Client: The target is an SRPBCC family protein from Streptomyces alkaliphilus: MLKVGSLDSPSAALTLSRPVRPFDDELMLDFLVTARGEWGRVETAVSVWVTDGLGDFLASLSEDFRGWKGSRVWKSPDHSLRVSAEHRSRGRVHLTWTLSGTDIERPWDFSCTTVHPAGEDMRHLAADVRDFLRVATE

The starting nanobody, numbered sequentially, is: QVQLVESGGGLVQPGGSLRLSCAASGFTSPNIIMNWYRQVPGQGLEWVTSIFYNGNSLYADSVKGRFTVSRDNPKSTVSLQMNSLKPEDTGVYYCMAFRKFAGGPKHWGQGTQVTVSS

Backbone model:
């Protein structure tokens, strides 16, 4: 289980859990994303190709510690998870995590934001995500 | 009751094209991932391509640039356009569906024969 930290007190505690490969073919990796707060919890299943690079996306943010304009976005191929990154004042990266259901009859989404110091703390998050995804490959 | 029925196989010359179709019944959820596999003579079952409900897809290296998978969600059909066919593409092509994340069993069609020969 990976808990995503935040410099501030975010509206929801965000976790990644239960990484699995649903089939022997090593094509896909599944995991859960959960957001918990005083209001309750929201959870969605995320499927990615093994070659998808959430960890690589986060690592690229740590390499640009001086910042960038606008948002950088990663999204899972099933669109159940989207991560939008903005570099803001005082060297802070704001990650907005958008969780979505894929049931056409009952669509929903939920967003929460975590705040991370640029540089080393972002590098640690990227490494933690890579390790989380690597466990599913073994 | 879940059923998958492939069609569109046949005999074609090298460099030719075929379009396979898979009609799925009993699947109404966007959590269903559709796949094509093939059984090549003298080899095991080989993954060809997968497609999510939103149309995002992945291909085996051996077919990238030549094959295109698509799906029509209202009609519960998946298509495989196969271009620039080679003799090594010969085999029985199977449609397979499964539910993402801790889902139930894989559901297989009965297959359709593709033969690439001069």
């Amino acid at each position: 289980m990976l808990k995503v930290g935040s410099l501030d007190s975010p509206s929801a505690a965000l976790t990644l859990s239960r990484p699995v490969r649903p089939f022997d073919d090593e094509l896909m990796l599944d995991f859960l994303v959960t957001a918990r707060g005083e209001w309750g919890r929201v959870e969605t299943a995320v499927s990615v190709w093994v070659t998808d690079g959430l960890g690589d996306f986060l690592a690229s943010l740590s390499e640009d510690f001086r910042g960038w304009k606008g948002s950088r976005v990663w999204k899972s191929p099933d669109h159940s998870l989207r991560v939008s990154a903005e570099h803001r004042s005082r060297g802070r990266v704001h990650l907005t995590w958008t969780l979505s259901g894929t049931d056409i009859e009952r669509p929903w989404d939920f967003s929460c934001t975590t705040v991370h110091p640029a540089g080393e703390d972002m590098r640690h998050l990227a490494a933690d995500v890579r390790d989380f995804l690597r466990v599913a490959t073994e | 009751q879940v059923q998958l029925v492939e069609s569109g196989g046949g005999l074609v010359q090298p460099g030719g094209s075929l379009r396979l179709s898979c009609a799925a019944s009993g699947f109404t959820s966007p959590n269903i991932i559709m796949n094509w596999y093939r059984q090549v003579p003298g080899q095991g079952l080989e993954w060809v391509t997968s497609i999510f409900y939103n149309g995002n897809s992945l291909y085996a290296d051996s077919v990238k640039g030549r094959f295109t998978v698509s799906r029509d969600n209202p009609k519960s059909t998946v298509s495989l356009q196969m271009n620039s066919l080679k003799p090594e593409d010969t085999g029985v092509y199977y449609c397979m569906a499964f539910r993402k994340f801790a889902g139930g069993p894989k559901h297989w069609g009965q297959g359709t024969q593709v033969t690439v020969s001069s």

Consultant: Every structure and outcome here is a computed prediction, unconfirmed by experiment.

Client: The binder's Phe98, in CDR3, packs against the target's Phe23 and Met28. Is phenylalanine 98 to leucine good or bad for binding?

Consultant: Bad, as predicted. No reliable pose emerges. These hydrophobic neighbors may need the ring's broad face.

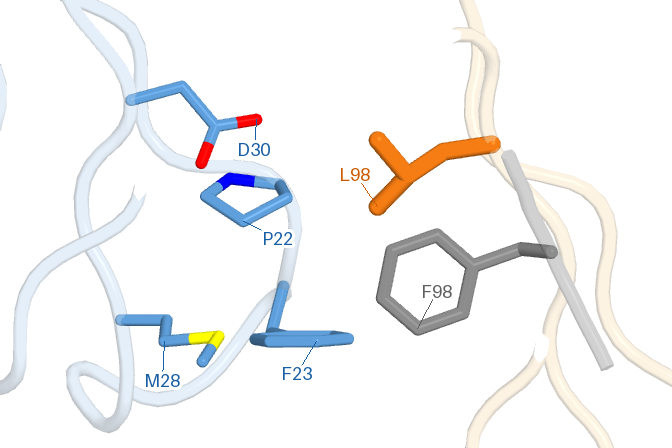
Phenylalanine 98 to leucine near Phe23 and Met28, with the old side chain gray, the new orange and the target blue. Each close-up shows one of several predicted models, with close polar atoms joined by dashes; some don't hold up in repeat predictions, and the text doesn't count them.

Client: Tyr53 in CDR2 touches the target's Ile104, and Lys106 in CDR3 touches its Phe23. Does binding survive tyrosine 53 to leucine plus lysine 106 to isoleucine intact?

Consultant: No, it is predicted to weaken. The complex becomes uncertain, and either substitution could be responsible.

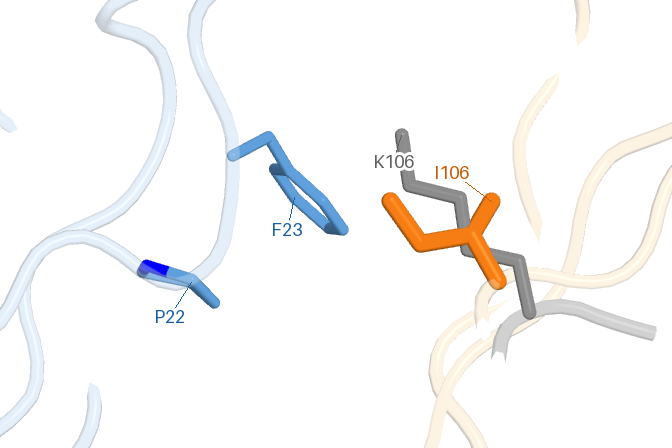
Lysine 106 to isoleucine beside the target's Pro22 and Phe23.

Client: Lys100 in CDR3 forms a salt bridge with the target's Asp78 and hydrogen-bonds to its Ala45 backbone. Is lysine 100 to histidine worth pursuing?

Consultant: No, predicted binding is worse, with no dependable pose. Shorter and mostly neutral, histidine probably cannot replace the salt bridge.

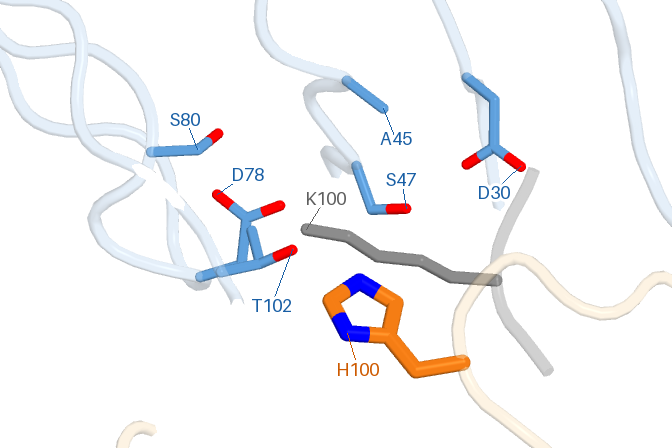
Lysine 100 to histidine near the target's Ala45 and Asp78.

Client: Ile33 in CDR1 rests against the target's Met28. Good or bad: isoleucine 33 to threonine?

Consultant: Bad for modelled binding, and the binder finds no convincing placement. A smaller, polar side chain likely suits methionine poorly.

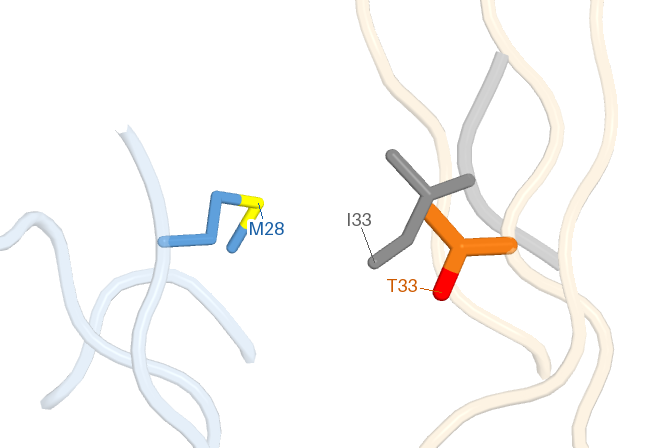
Isoleucine 33 to threonine beside the target's Met28.

Client: Lys100 holds the target's Asp78 and Ala45, and Lys106 its Phe23. Does binding withstand lysine 100 to tryptophan with lysine 106 to methionine?

Consultant: No, it is expected to weaken, again without a trustworthy pose. Losing the charge at 100 would fit the histidine result, though methionine may contribute.

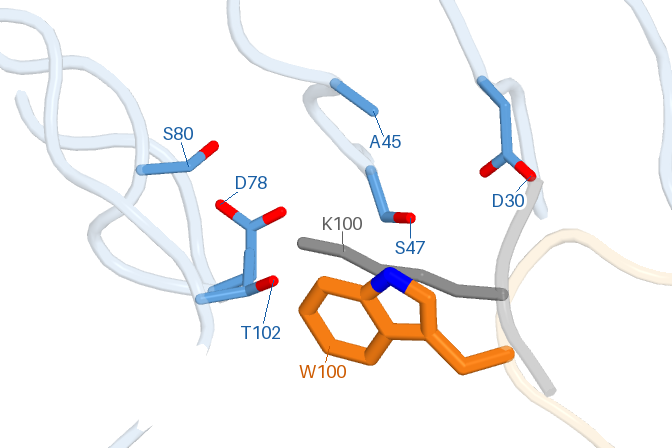
Lysine 100 to tryptophan near the target's Ala45 and Asp78.

Client: Asn54 in CDR2 hydrogen-bonds to the target's Pro77 backbone. Is asparagine 54 to threonine worth pursuing?

Consultant: Yes, it is predicted to bind better and becomes the parent. Threonine keeps that bond and packs against the target's Asp78 and His79, probably because it offers both a hydroxyl and a methyl. The binder's Asn56 switches its hydrogen bond from Pro77 to Trp49, and its Pro30 reaches Ile104.

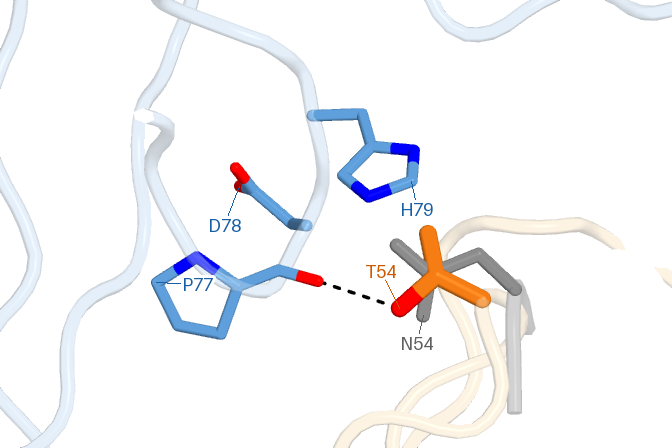
Asparagine 54 to threonine beside the target's Pro77, Asp78 and His79.

Client: Ser50 in CDR2 sits against the target's Trp49. Is serine 50 to tyrosine good or bad?

Consultant: Bad, by prediction. Tyrosine keeps Trp49, touches the target's Leu27 and hydrogen-bonds to its Asp25, but the binder's Asn56 loses its bond to Trp49. The bulky ring may disturb its neighbors' fit.

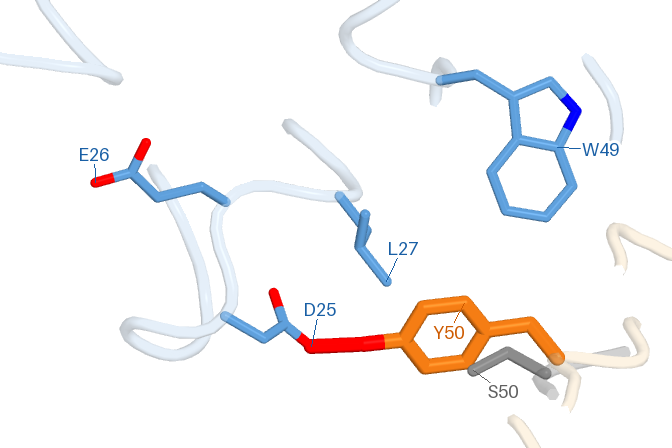
Serine 50 to tyrosine near the target's Asp25, Leu27 and Trp49.

Client: Ser57 in CDR2 grazes the target's Trp49. Phe101 in CDR3 packs among its Val20, Asp30, Phe31, Leu32 and Ala45, with a backbone hydrogen bond to Asp30. Does binding survive serine 57 to glycine plus phenylalanine 101 to leucine?

Consultant: No, predicted binding falls sharply. Leucine keeps the backbone bond but loses Val20 and Leu32, and the Asn56 bond to Trp49 disappears. Leucine may underfill the site, or glycine may loosen CDR2.

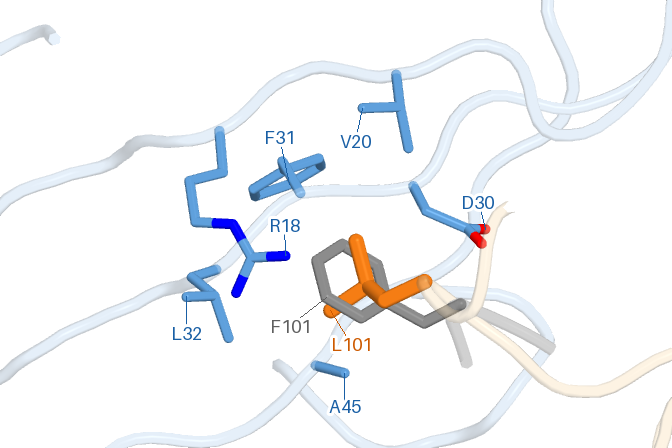
Phenylalanine 101 to leucine near the target's Val20, Asp30 and Leu32.

Client: Pro30 in CDR1 touches the target's Thr102 and Ile104, while Phe101 fills that largely hydrophobic site. Is proline 30 to lysine with phenylalanine 101 to serine worth pursuing?

Consultant: No, modelled binding is worse. Lysine retains proline's contacts, while serine keeps only the backbone bond. Lost packing is the likelier cause, though the substitutions aren't separated.

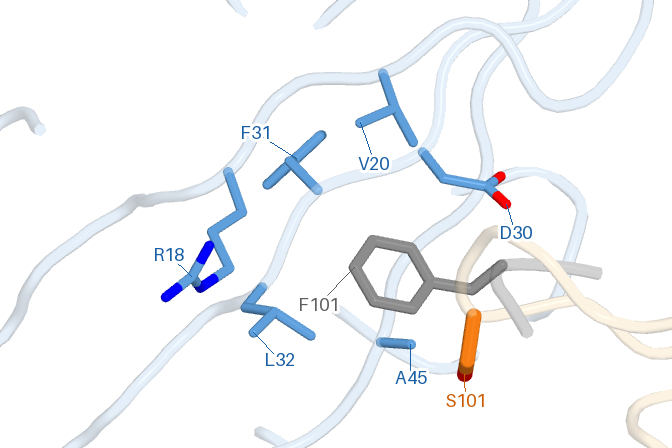
Phenylalanine 101 to serine near the target's Asp30, Phe31 and Leu32.

Client: In CDR2, Phe52 contacts the target's Met28, Ser47, Trp49, Pro77 and Asp78, and Leu58 contacts Trp49. Good or bad: phenylalanine 52 to arginine with leucine 58 to phenylalanine?

Consultant: Bad, the prediction says. The binder sits differently, with arginine forming salt bridges to the target's Asp103 and Glu105, and Phe58 against Glu105. Removing the ring at 52 may undo the original pose.

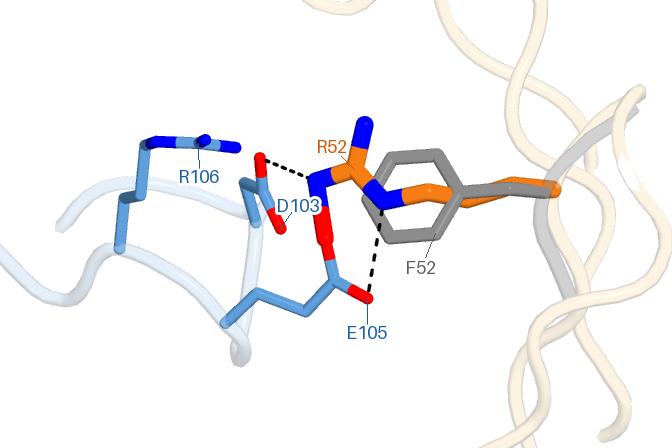
Phenylalanine 52 to arginine near the target's Asp103 and Glu105, with the old binder laid onto the new pose.

Client: Asn31 in CDR1 hydrogen-bonds to the target's Thr102, and Thr54 to its Pro77 backbone. Does binding survive asparagine 31 to leucine plus threonine 54 to valine?

Consultant: No, it is predicted to weaken greatly, leaving no credible pose. Neither new side chain can hydrogen-bond, a plausible cause, but their shares are unknown.

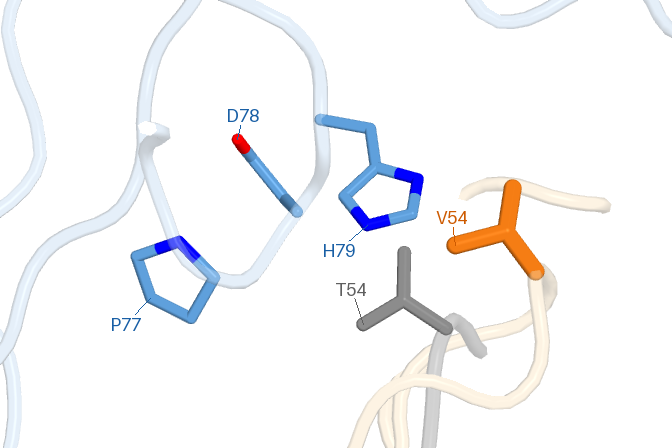
Threonine 54 to valine beside the target's Pro77, Asp78 and His79.

Client: Leu58 lies against the target's Trp49, and Lys106 against its Phe23. Is leucine 58 to arginine with lysine 106 to tyrosine worth pursuing?

Consultant: Yes, predicted binding is far better, and this becomes the parent. Arginine keeps Trp49 while adding a hydrogen bond to the target's Thr51 and a salt bridge to Asp52. Tyrosine keeps Phe23 and hydrogen-bonds to the target's Pro22 backbone. Each seems to combine packing with polar reach, so neither earns sole credit.

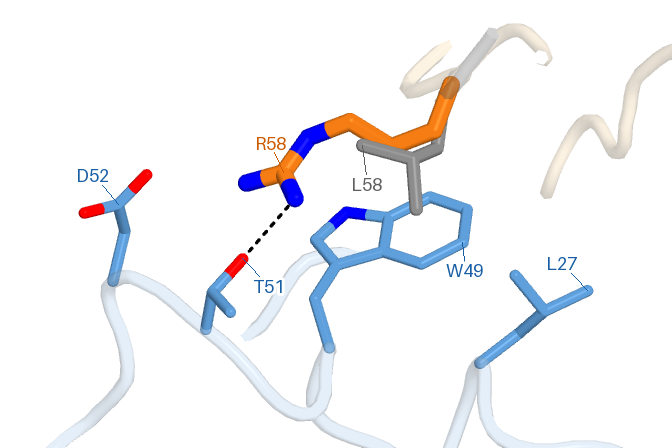
Leucine 58 to arginine near the target's Trp49, Thr51 and Asp52.

Client: Ile33 touches the target's Met28, and Ala102 in CDR3 has no consistent contact. Good or bad: isoleucine 33 to leucine with alanine 102 to arginine?

Consultant: Very bad, as modelled. Leucine keeps Met28 and adds the target's Phe23, while arginine finds no steady partner. The binder's Arg58 loses Thr51, and its Phe101 loses a contact with Arg18. These small shifts hardly explain so large a drop.

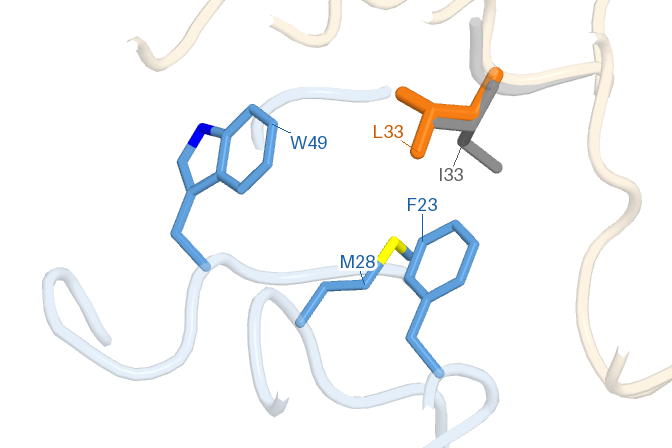
Isoleucine 33 to leucine near the target's Phe23 and Met28.

Client: Asn35 in CDR1 only brushes the target's Met28. Does binding survive asparagine 35 to valine intact?

Consultant: No, predicted binding weakens severely. Valine makes no lasting target contact, and Arg58 loses its bond to Thr51. That explains little; asparagine may support the binder's own shape.

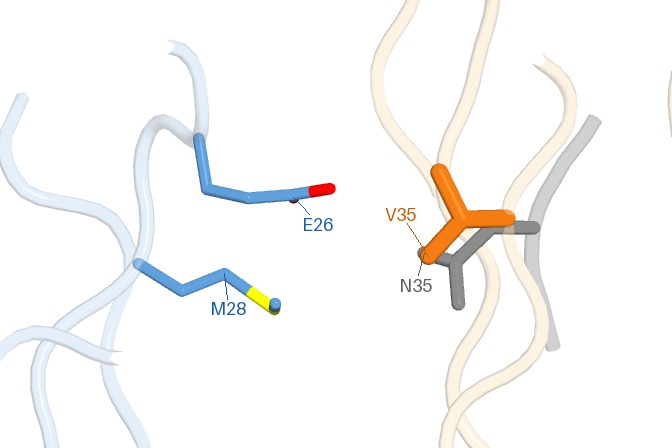
Asparagine 35 to valine near the target's Glu26 and Met28.

Client: Asn56 in CDR2 hydrogen-bonds to the target's Trp49 and touches its Pro77. Is asparagine 56 to aspartate worth pursuing?

Consultant: Not for binding, which is predicted to stay about the same, so the parent stands. The similarly shaped aspartate keeps both contacts. Arg58 loses its links to Thr51 and Asp52, suggesting that those alone don't account for the earlier gain.

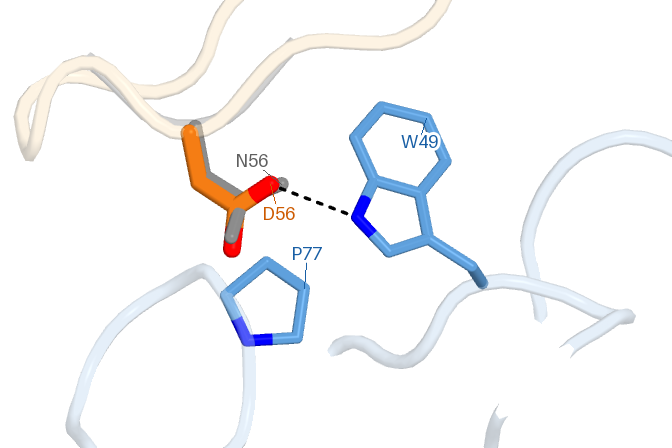
Asparagine 56 to aspartate beside the target's Trp49 and Pro77.

Client: Phe101 touches the target's Arg18, Val20, Asp30, Phe31, Leu32 and Ala45. Is phenylalanine 101 to valine good or bad?

Consultant: Bad for predicted binding. Valine keeps the backbone bond but misses Arg18 and Val20, and the binder's Tyr37 and Lys100 lose hydrogen bonds to Asp25 and Ala45, respectively. This lone substitution suggests the site needs the ring's reach.

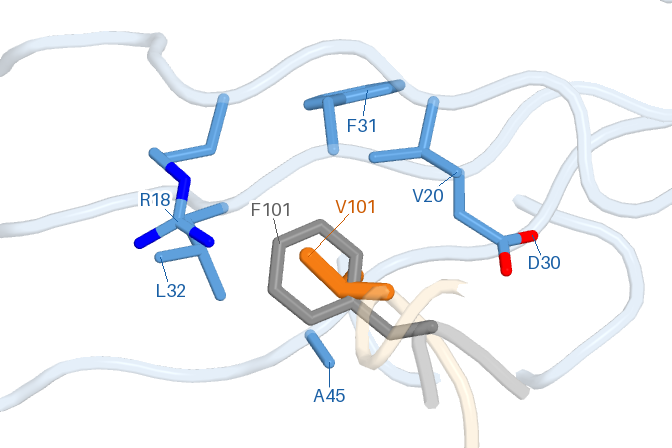
Phenylalanine 101 to valine near the target's Arg18, Val20 and Asp30.

Client: Which design comes out best?

Consultant: The one carrying asparagine 54 to threonine, leucine 58 to arginine and lysine 106 to tyrosine, predicted to bind far better than the start: QVQLVESGGGLVQPGGSLRLSCAASGFTSPNIIMNWYRQVPGQGLEWVTSIFYTGNSRYADSVKGRFTVSRDNPKSTVSLQMNSLKPEDTGVYYCMAFRKFAGGPYHWGQGTQVTVSS

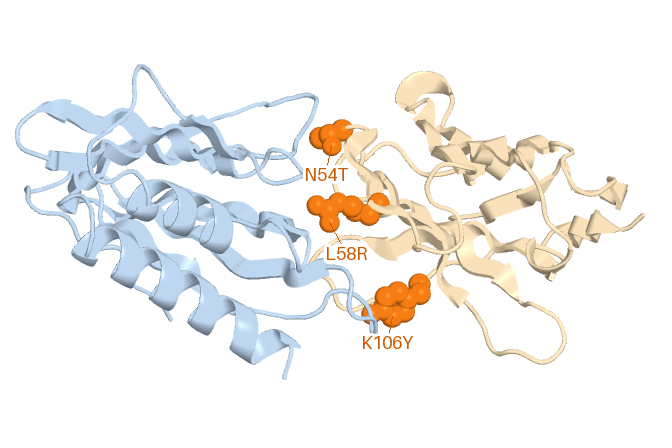
The final complex, with the target pale blue, the binder pale orange and the changed side chains as orange spheres.

Client: What does this target want from a binder?

Consultant: The predictions favor hydrophobic packing edged with polar contacts. They favor aromatic rings at binder position 98, against the target's Phe23 and Met28, at 101, among Val20, Phe31 and Leu32, and probably at 52, against Trp49 and Pro77. Isoleucine at 33 suits Met28.

Around these, they favor lysine at 100 for the target's Asp78, threonine at 54 for its Pro77 loop, and arginine at 58 together with tyrosine at 106, reaching Asp52 and Pro22. Position 56 accepts asparagine or aspartate.

They argue against shrinking the rings, removing the charge at 100, putting tyrosine's bulk at 50, or exchanging Asn35 for valine. In these models extra contacts need not help, and a residue that scarcely meets the target can still matter greatly.